# Substitutions in a minibinder against a Ner DNA-binding protein

The target was a bacterial Ner winged helix-turn-helix DNA-binding domain-containing protein.

Target sequence: MPSPATEPTDWHPEDIKAAVRKTGVTLTALAQRHGLAGSAVRVTLIKPWPRVEAIVAAHLGRRPQDIWPSRYDASGQPLRGRRPGTAQASRSPSSPHRQKRGAR

Starting minibinder sequence: GPRPPSFAEIIEIMRKDGAPQIAIDAVIAFDKDPSKERADKMYDLMFYYLSDDAIDLIFGNGPDYSKMSDRARDIIIELYEHD

Predicted complex (target, then binder):
Amino acid sequence: MPSPATEPTDWHPEDIKAAVRKTGVTLTALAQRHGLAGSAVRVTLIKPWPRVEAIVAAHLGRRPQDIWPSRYDASGQPLRGRRPGTAQASRSPSSPHRQKRGAR
Amino acid sequence: GPRPPSFAEIIEIMRKDGAPQIAIDAVIAFDKDPSKERADKMYDLMFYYLSDDAIDLIFGNGPDYSKMSDRARDIIIELYEHD
Repeated sequence: MPSPATEPTDWHPEDIKAAVRKTGVTLTALAQRHGLAGSAVRVTLIKPWPRVEAIVAAHLGRRPQDIWPSRYDASGQPLRGRRPGTAQASRSPSSPHRQKRGAR
Repeated sequence: GPRPPSFAEIIEIMRKDGAPQIAIDAVIAFDKDPSKERADKMYDLMFYYLSDDAIDLIFGNGPDYSKMSDRARDIIIELYEHD
């Protein structure tokens, strides 16, 4: 019996790193090209930071919500550290603490 | 351009942004006794509670490593600065 796909999932951070590196630049260089500290791309792999997510996504030719679906609502607006589109109480039984970043 | 903020400056930015005391306390705790767990909590709470403008002020120019203890600097580099 097939199970329907219920939610797209964020790219694994290592898959994002690999995608950027295959374009011939380091994560540090990508950040610095945009006037940001060299850590900014690495930080956004772990924490929601819509400005830097947009930079990474544009570099990869993607929309940010394609890479981090948990960080954006259905209209493509960033949630920045909140669960997508739900009241806090409706999600509590299944979510561990790491769901607090924009992915949560 | 603007210089990276110290932890004291970060706390002031957070207070002006209206961050709850639990988020400010997490920064104080990491500054006083750094650990990977405290760094993760500090970053989680900052990114959860702070406005986009505050995040850009705090993180846009990076941390001021010259104003951190060696332990705090090494933890942040290990967690957030390696490719």

All structures and effects on binding were a model's predictions, plausible perhaps, but never measured.

## Trial 1: F47H

With F47H introduced, predicted binding was looser. In helix 3, binder F47 had rested against target V43, K47, P48 and W49 and made a backbone hydrogen bond to target R80. The variant could not be placed reliably. Histidine, smaller and more polar, probably suited this largely nonpolar patch less well.

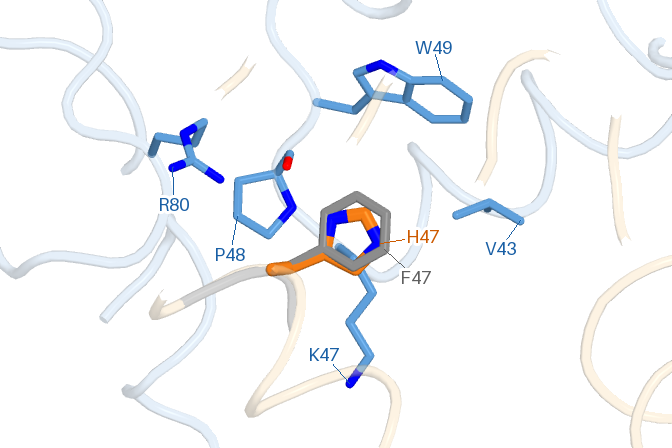
F47H overlaid on the parent pose near target V43, K47, P48, W49 and R80, with the old side chain gray, the new one orange and target residues blue. Dashes in these pictures mark polar contacts in a single prediction; the discussion ignores those that don't recur across predictions.

## Trial 2: Y48A and I55R

Under Y48A and I55R, the modelled interface became much weaker, and its geometry was uncertain. Binder Y48, in helix 3, had only grazed target R80, whereas I55, in helix 4, had packed against target W49. Replacing that hydrophobic contact with a positive charge near a basic surface was a plausible cause, though neither substitution was tested alone.

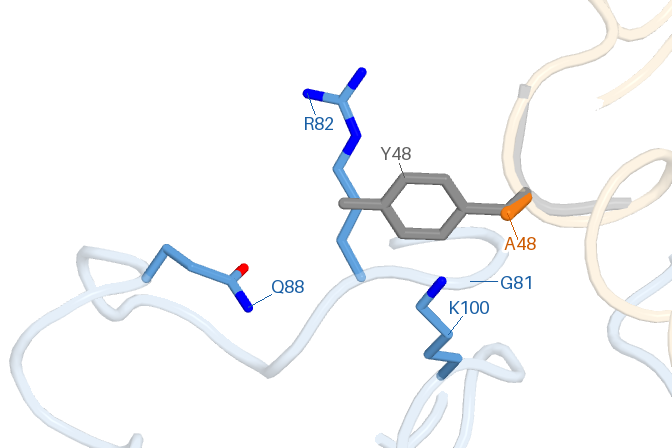
Y48A overlaid on the parent pose, with target G81, R82, Q88 and K100.

## Trial 3: D83R

D83R roughly tied with the parent sequence in predicted binding and was not kept. The binder's last residue traded its salt bridge with target R42 for a backbone hydrogen bond to target K17 and packing against target I46. The binder also shifted, breaking the bridge between its D40 and target K47. Gains and losses appeared to cancel.

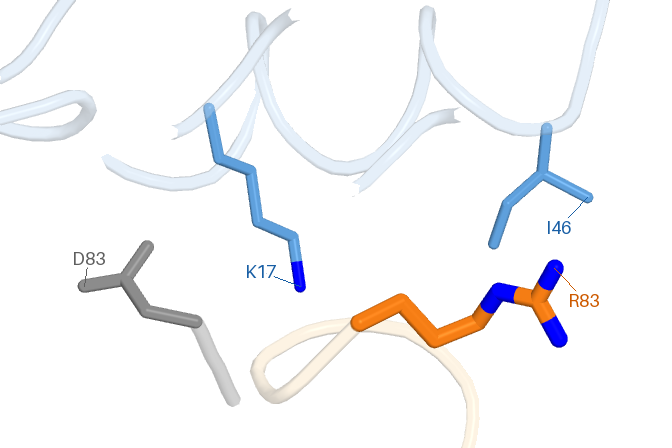
D83R with target K17 and I46, the old binder overlaid on the new pose.

## Trial 4: E81Q

Introduced into the binder's C-terminal loop, E81Q left the expected affinity about the same and was set aside. E81 had lain against target S39 and formed a backbone hydrogen bond and a salt bridge with target R42. Neutral glutamine only brushed both residues, suggesting that these contacts were dispensable.

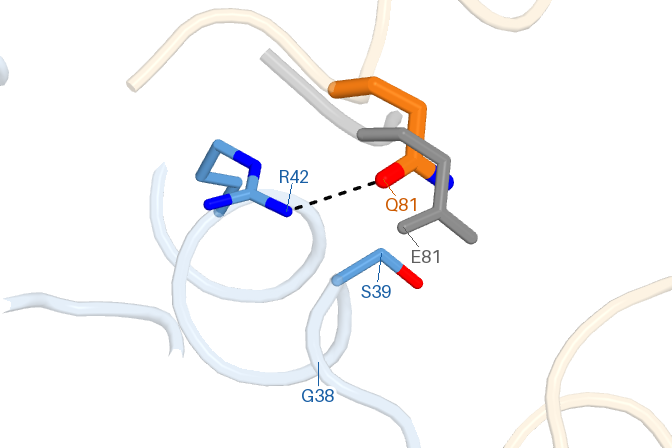
E81Q with target G38, S39 and R42.

## Trial 5: F47N

When F47N was introduced, computed binding became much looser. No dependable arrangement of the complex emerged. A short, polar amide presumably could not replace the phenyl ring's broad contact with target V43, K47, P48 and W49.

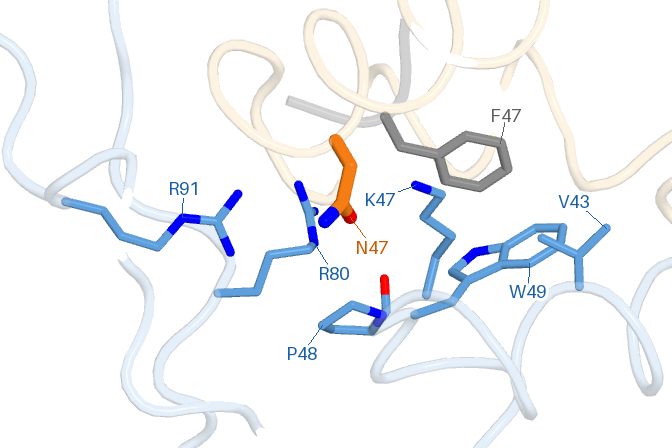
F47N with target V43, K47, P48, W49 and R80.

## Trial 6: F47V

Under F47V, the predicted interface became much weaker, and the binder's placement was again unresolved. Valine is hydrophobic but short and branched, so the patch around target P48 seemed to need reach or a flat face too. That fitted the milder loss with histidine, which retained a ring.

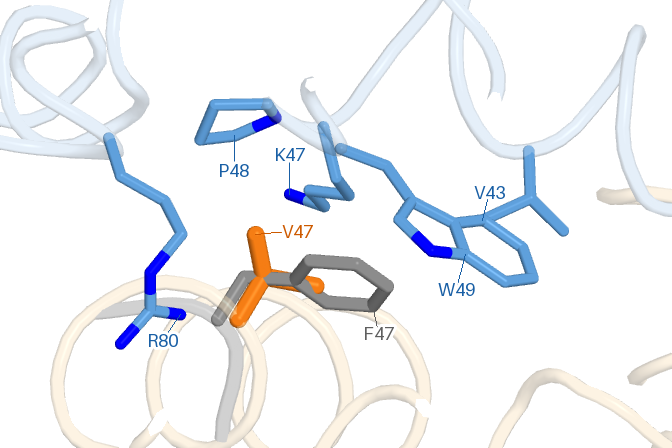
F47V overlaid on the parent pose, with target V43, K47, P48, W49 and R80.

## Trial 7: F47V and Y49W

Between F47V with Y49W and the parent sequence, the predicted advantage went to the parent. The loss was smaller than with F47V alone, so the new tryptophan may have compensated partly. The contacts did not show how: binder Y49, in helix 3, had no stable target partner, and the variant's pose was uncertain.

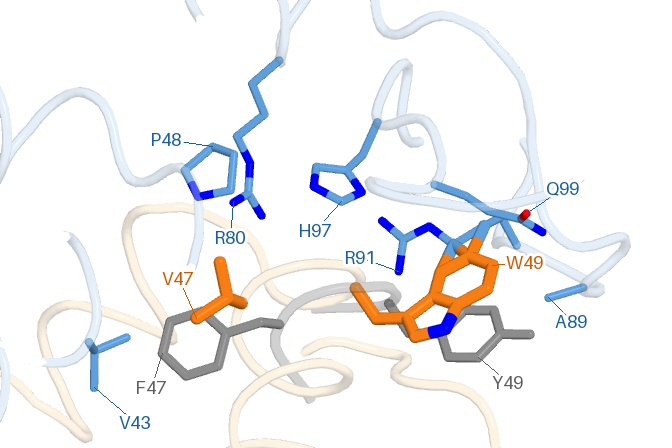
F47V and Y49W with target residues including V43, P48, R80 and R91.

## Trial 8: F47A and D83Y

Introduced together, F47A and D83Y severely compromised the expected affinity and left no trustworthy pose. Alanine removed the binder's ring at 47, and tyrosine removed the charge that had paired with target R42. Earlier trials pointed toward the missing ring, but this pair did not separate the effects.

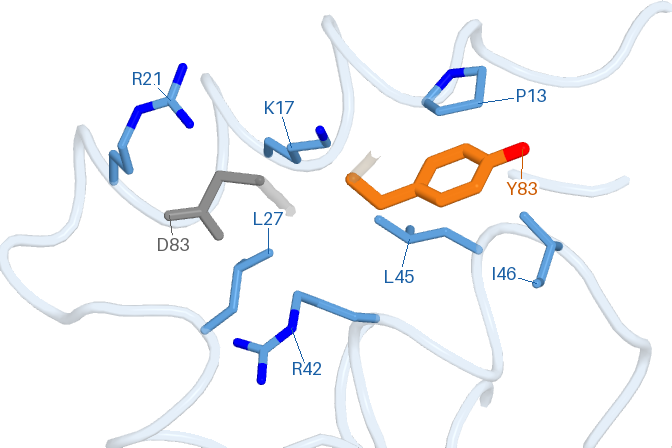
D83Y with target residues including K17, R21, R42 and I46.

## Trial 9: Y49D and L50D

With Y49D and L50D introduced, modelled binding was much looser, and new contacts could not be assigned. Binder Y49 had lacked a lasting target contact, while L50, in the following loop, had made a backbone hydrogen bond to target R80. Two adjacent carboxylates in place of bulky side chains may have disturbed the binder's own packing at the end of helix 3.

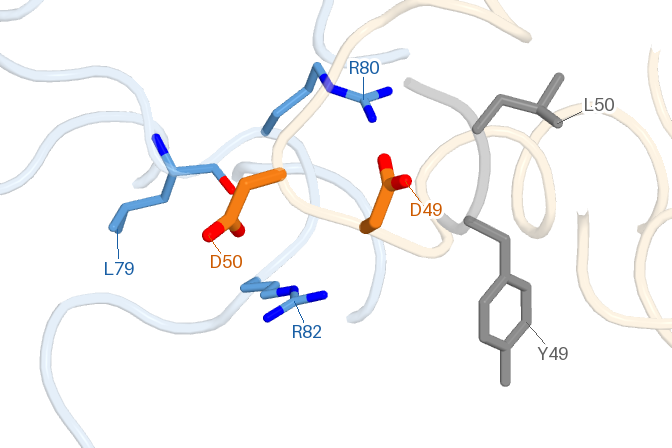
Y49D and L50D overlaid on the parent pose, with target L79, R80 and R82.

## Trial 10: D56Y and H82F

Under D56Y and H82F, the computed interface became weaker. Binder D56, in helix 4, had hydrogen-bonded to target W49 and formed a salt bridge with target R51; tyrosine instead leaned against target L36 and R51. In the binder's terminal loop, H82 had skimmed target R42, and F82 skimmed target K17 and R42. Losing the aspartate's polar pairing seemed the likelier cause, though it was not isolated.

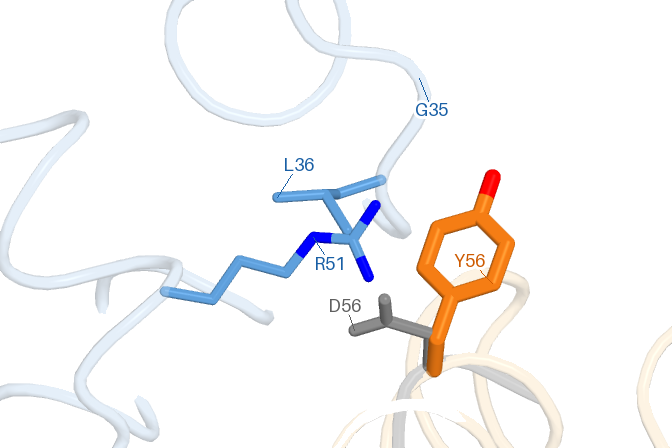
D56Y with target G35, L36 and R51, the old binder overlaid on the new pose.

## Trial 11: Y48Q and P63L

Between Y48Q with P63L and the parent sequence, the predicted advantage went to the variant. Binder Y48 had made marginal contact with target R80, as had binder loop residue P63 with target S39. Neither replacement held a steady contact, so the gain had no clear explanation and could not be assigned to either. Both were carried into the new parent sequence.

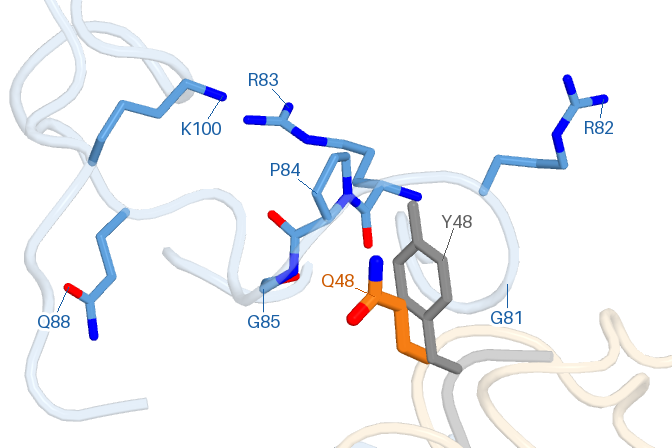
Y48Q with target residues including R82, R83, Q88 and K100.

## Trial 12: P2L

Introduced into the binder's N-terminal loop, P2L compromised the predicted affinity. Neither proline nor leucine engaged the target consistently. Elsewhere, binder Y43 gained packing against target K47, so the contacts did not account for the loss.

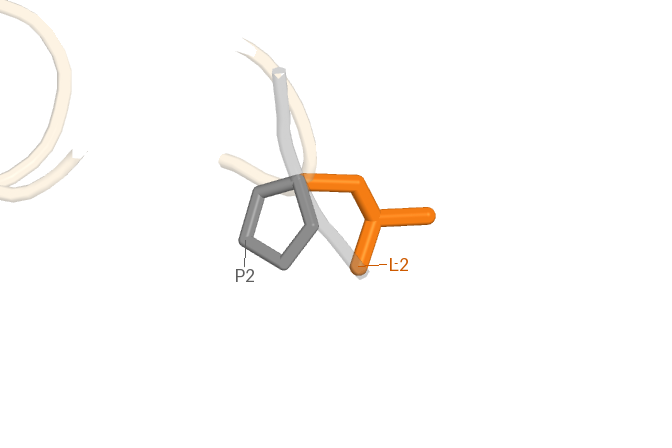
P2L, the old binder overlaid on the new pose, with no target residue close enough to draw.

## Trial 13: Q48E

When Q48E was introduced, expected binding became looser. Neither side chain at binder position 48 kept a target contact, leaving the cause unclear. The two are nearly identical in shape, so negative charge did not appear automatically useful against this basic target.

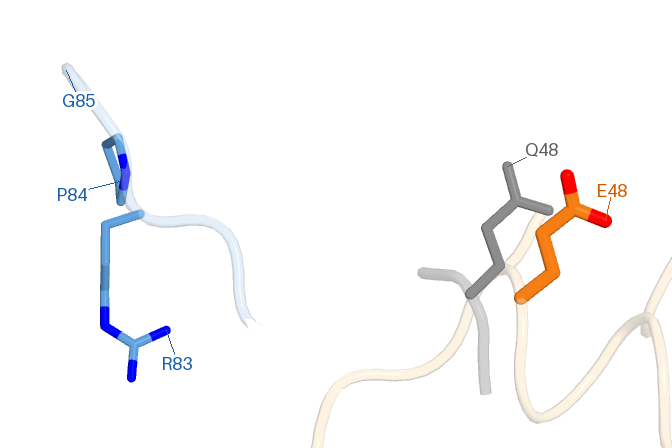
Q48E with target R83, P84 and G85.

## Trial 14: F59Y

Under F59Y, the modelled interface became weaker. Both rings, on binder helix 4, packed against target W49, so no lost contact explained it. The added hydroxyl may have been costly to shield from water without a hydrogen-bond partner.

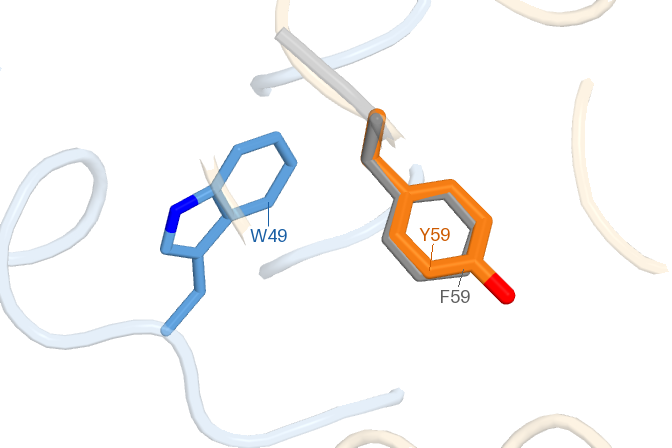
F59Y with target W49.

## Trial 15: D40K

D40K held a large advantage over the parent sequence in predicted binding and was carried forward. Binder D40, in helix 3, had formed a salt bridge with target K47, whereas lysine found no steady partner. Binder D83 gained a backbone hydrogen bond to target K17, and binder F47 lost its packing against target V43 and W49. Reversing the charge may have let the binder settle differently, though these changes did not explain so large a gain.

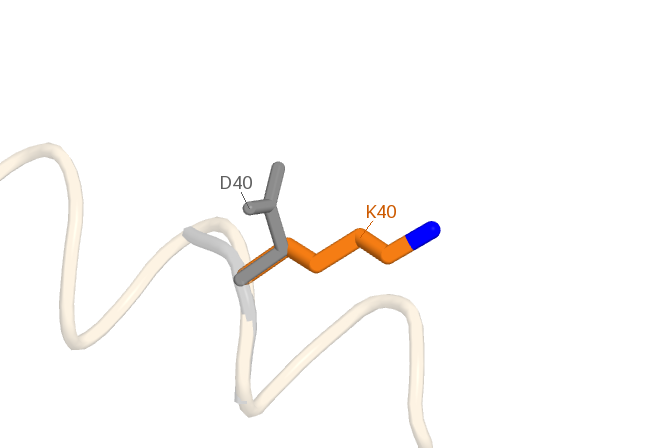
D40K, the old binder overlaid on the new pose, with no target residue near enough to show.

## Trial 16: P2L and H82P

Introduced together, P2L and H82P roughly conserved the computed affinity and were not kept. Binder position 2 still had no stable partner, and P82, like H82, lightly touched target K17 and R42. Binder Y80 and E81 gained packing against target K47 and V43, respectively, while binder D83 lost a salt bridge with target R21, perhaps an even exchange.

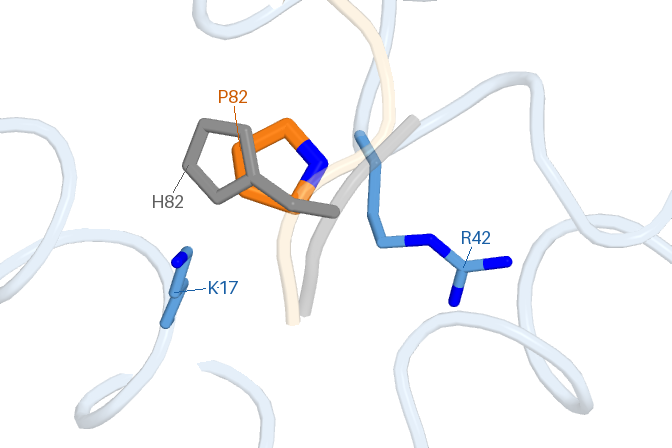
H82P in the double variant, with target K17 and R42.

## Trial 17: H82P

With H82P introduced alone, predicted binding held about steady, and the parent sequence was retained. Proline kept the glancing contacts with target K17 and R42, and binder Y80 again gained packing against target K47. The histidine side chain apparently contributed little.

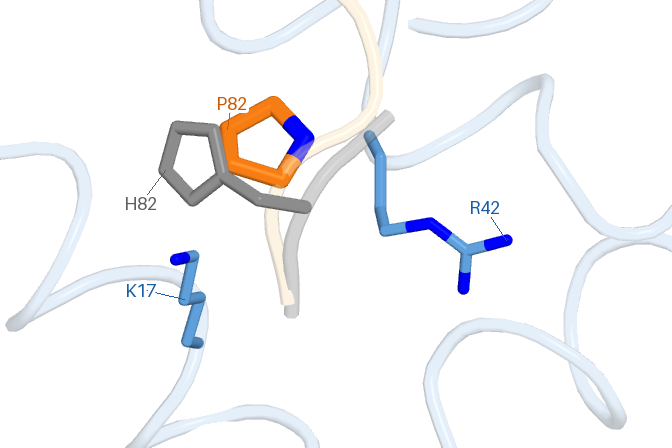
H82P alone, with target K17 and R42.

## The final design and what the predictions favored

The best design carried D40K, Y48Q and P63L. It was predicted to bind far better than the start, with a confidently modelled interface.

Final sequence: GPRPPSFAEIIEIMRKDGAPQIAIDAVIAFDKDPSKERAKKMYDLMFQYLSDDAIDLIFGNGLDYSKMSDRARDIIIELYEHD

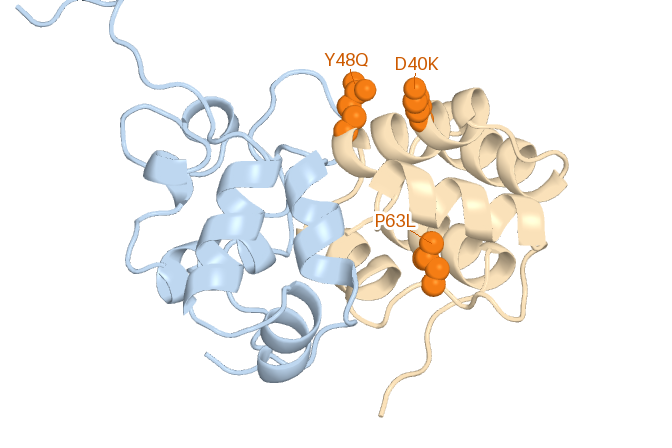
The final complex, with the target pale blue, the binder pale orange and the side chains changed by D40K, Y48Q and P63L as orange spheres.

The predictions favored a hydrophobic center. Binder F47 lay against target K47 and P48, and binder I55 and F59 against target W49. Phenylalanine was preferred to every alternative tried at 47 and to tyrosine at 59. Binder Y43 and Y80, never varied, added packing against target K47 and I46.

Around that center, acidic binder residues met basic target partners: D44 with K47, D52 with R80, D56 with R51, and D83 with R21 and R42. Backbone hydrogen bonds tied binder F47, L50 and S51 to target R80, binder G60 to target A37, and binder Y80 to target V43. The binder's tail was tolerant, with little predicted change from E81Q, H82P or D83R.

The predictions also favored lysine over aspartate at binder position 40, despite the lost salt bridge, and glutamine at 48 together with leucine at 63. They disfavored small or polar residues at binder position 47, glutamate at 48 and P2L on its own. Arginine at 55, tyrosine at 56 and aspartates at 49 and 50 also looked best avoided, although each was seen only in a double substitution.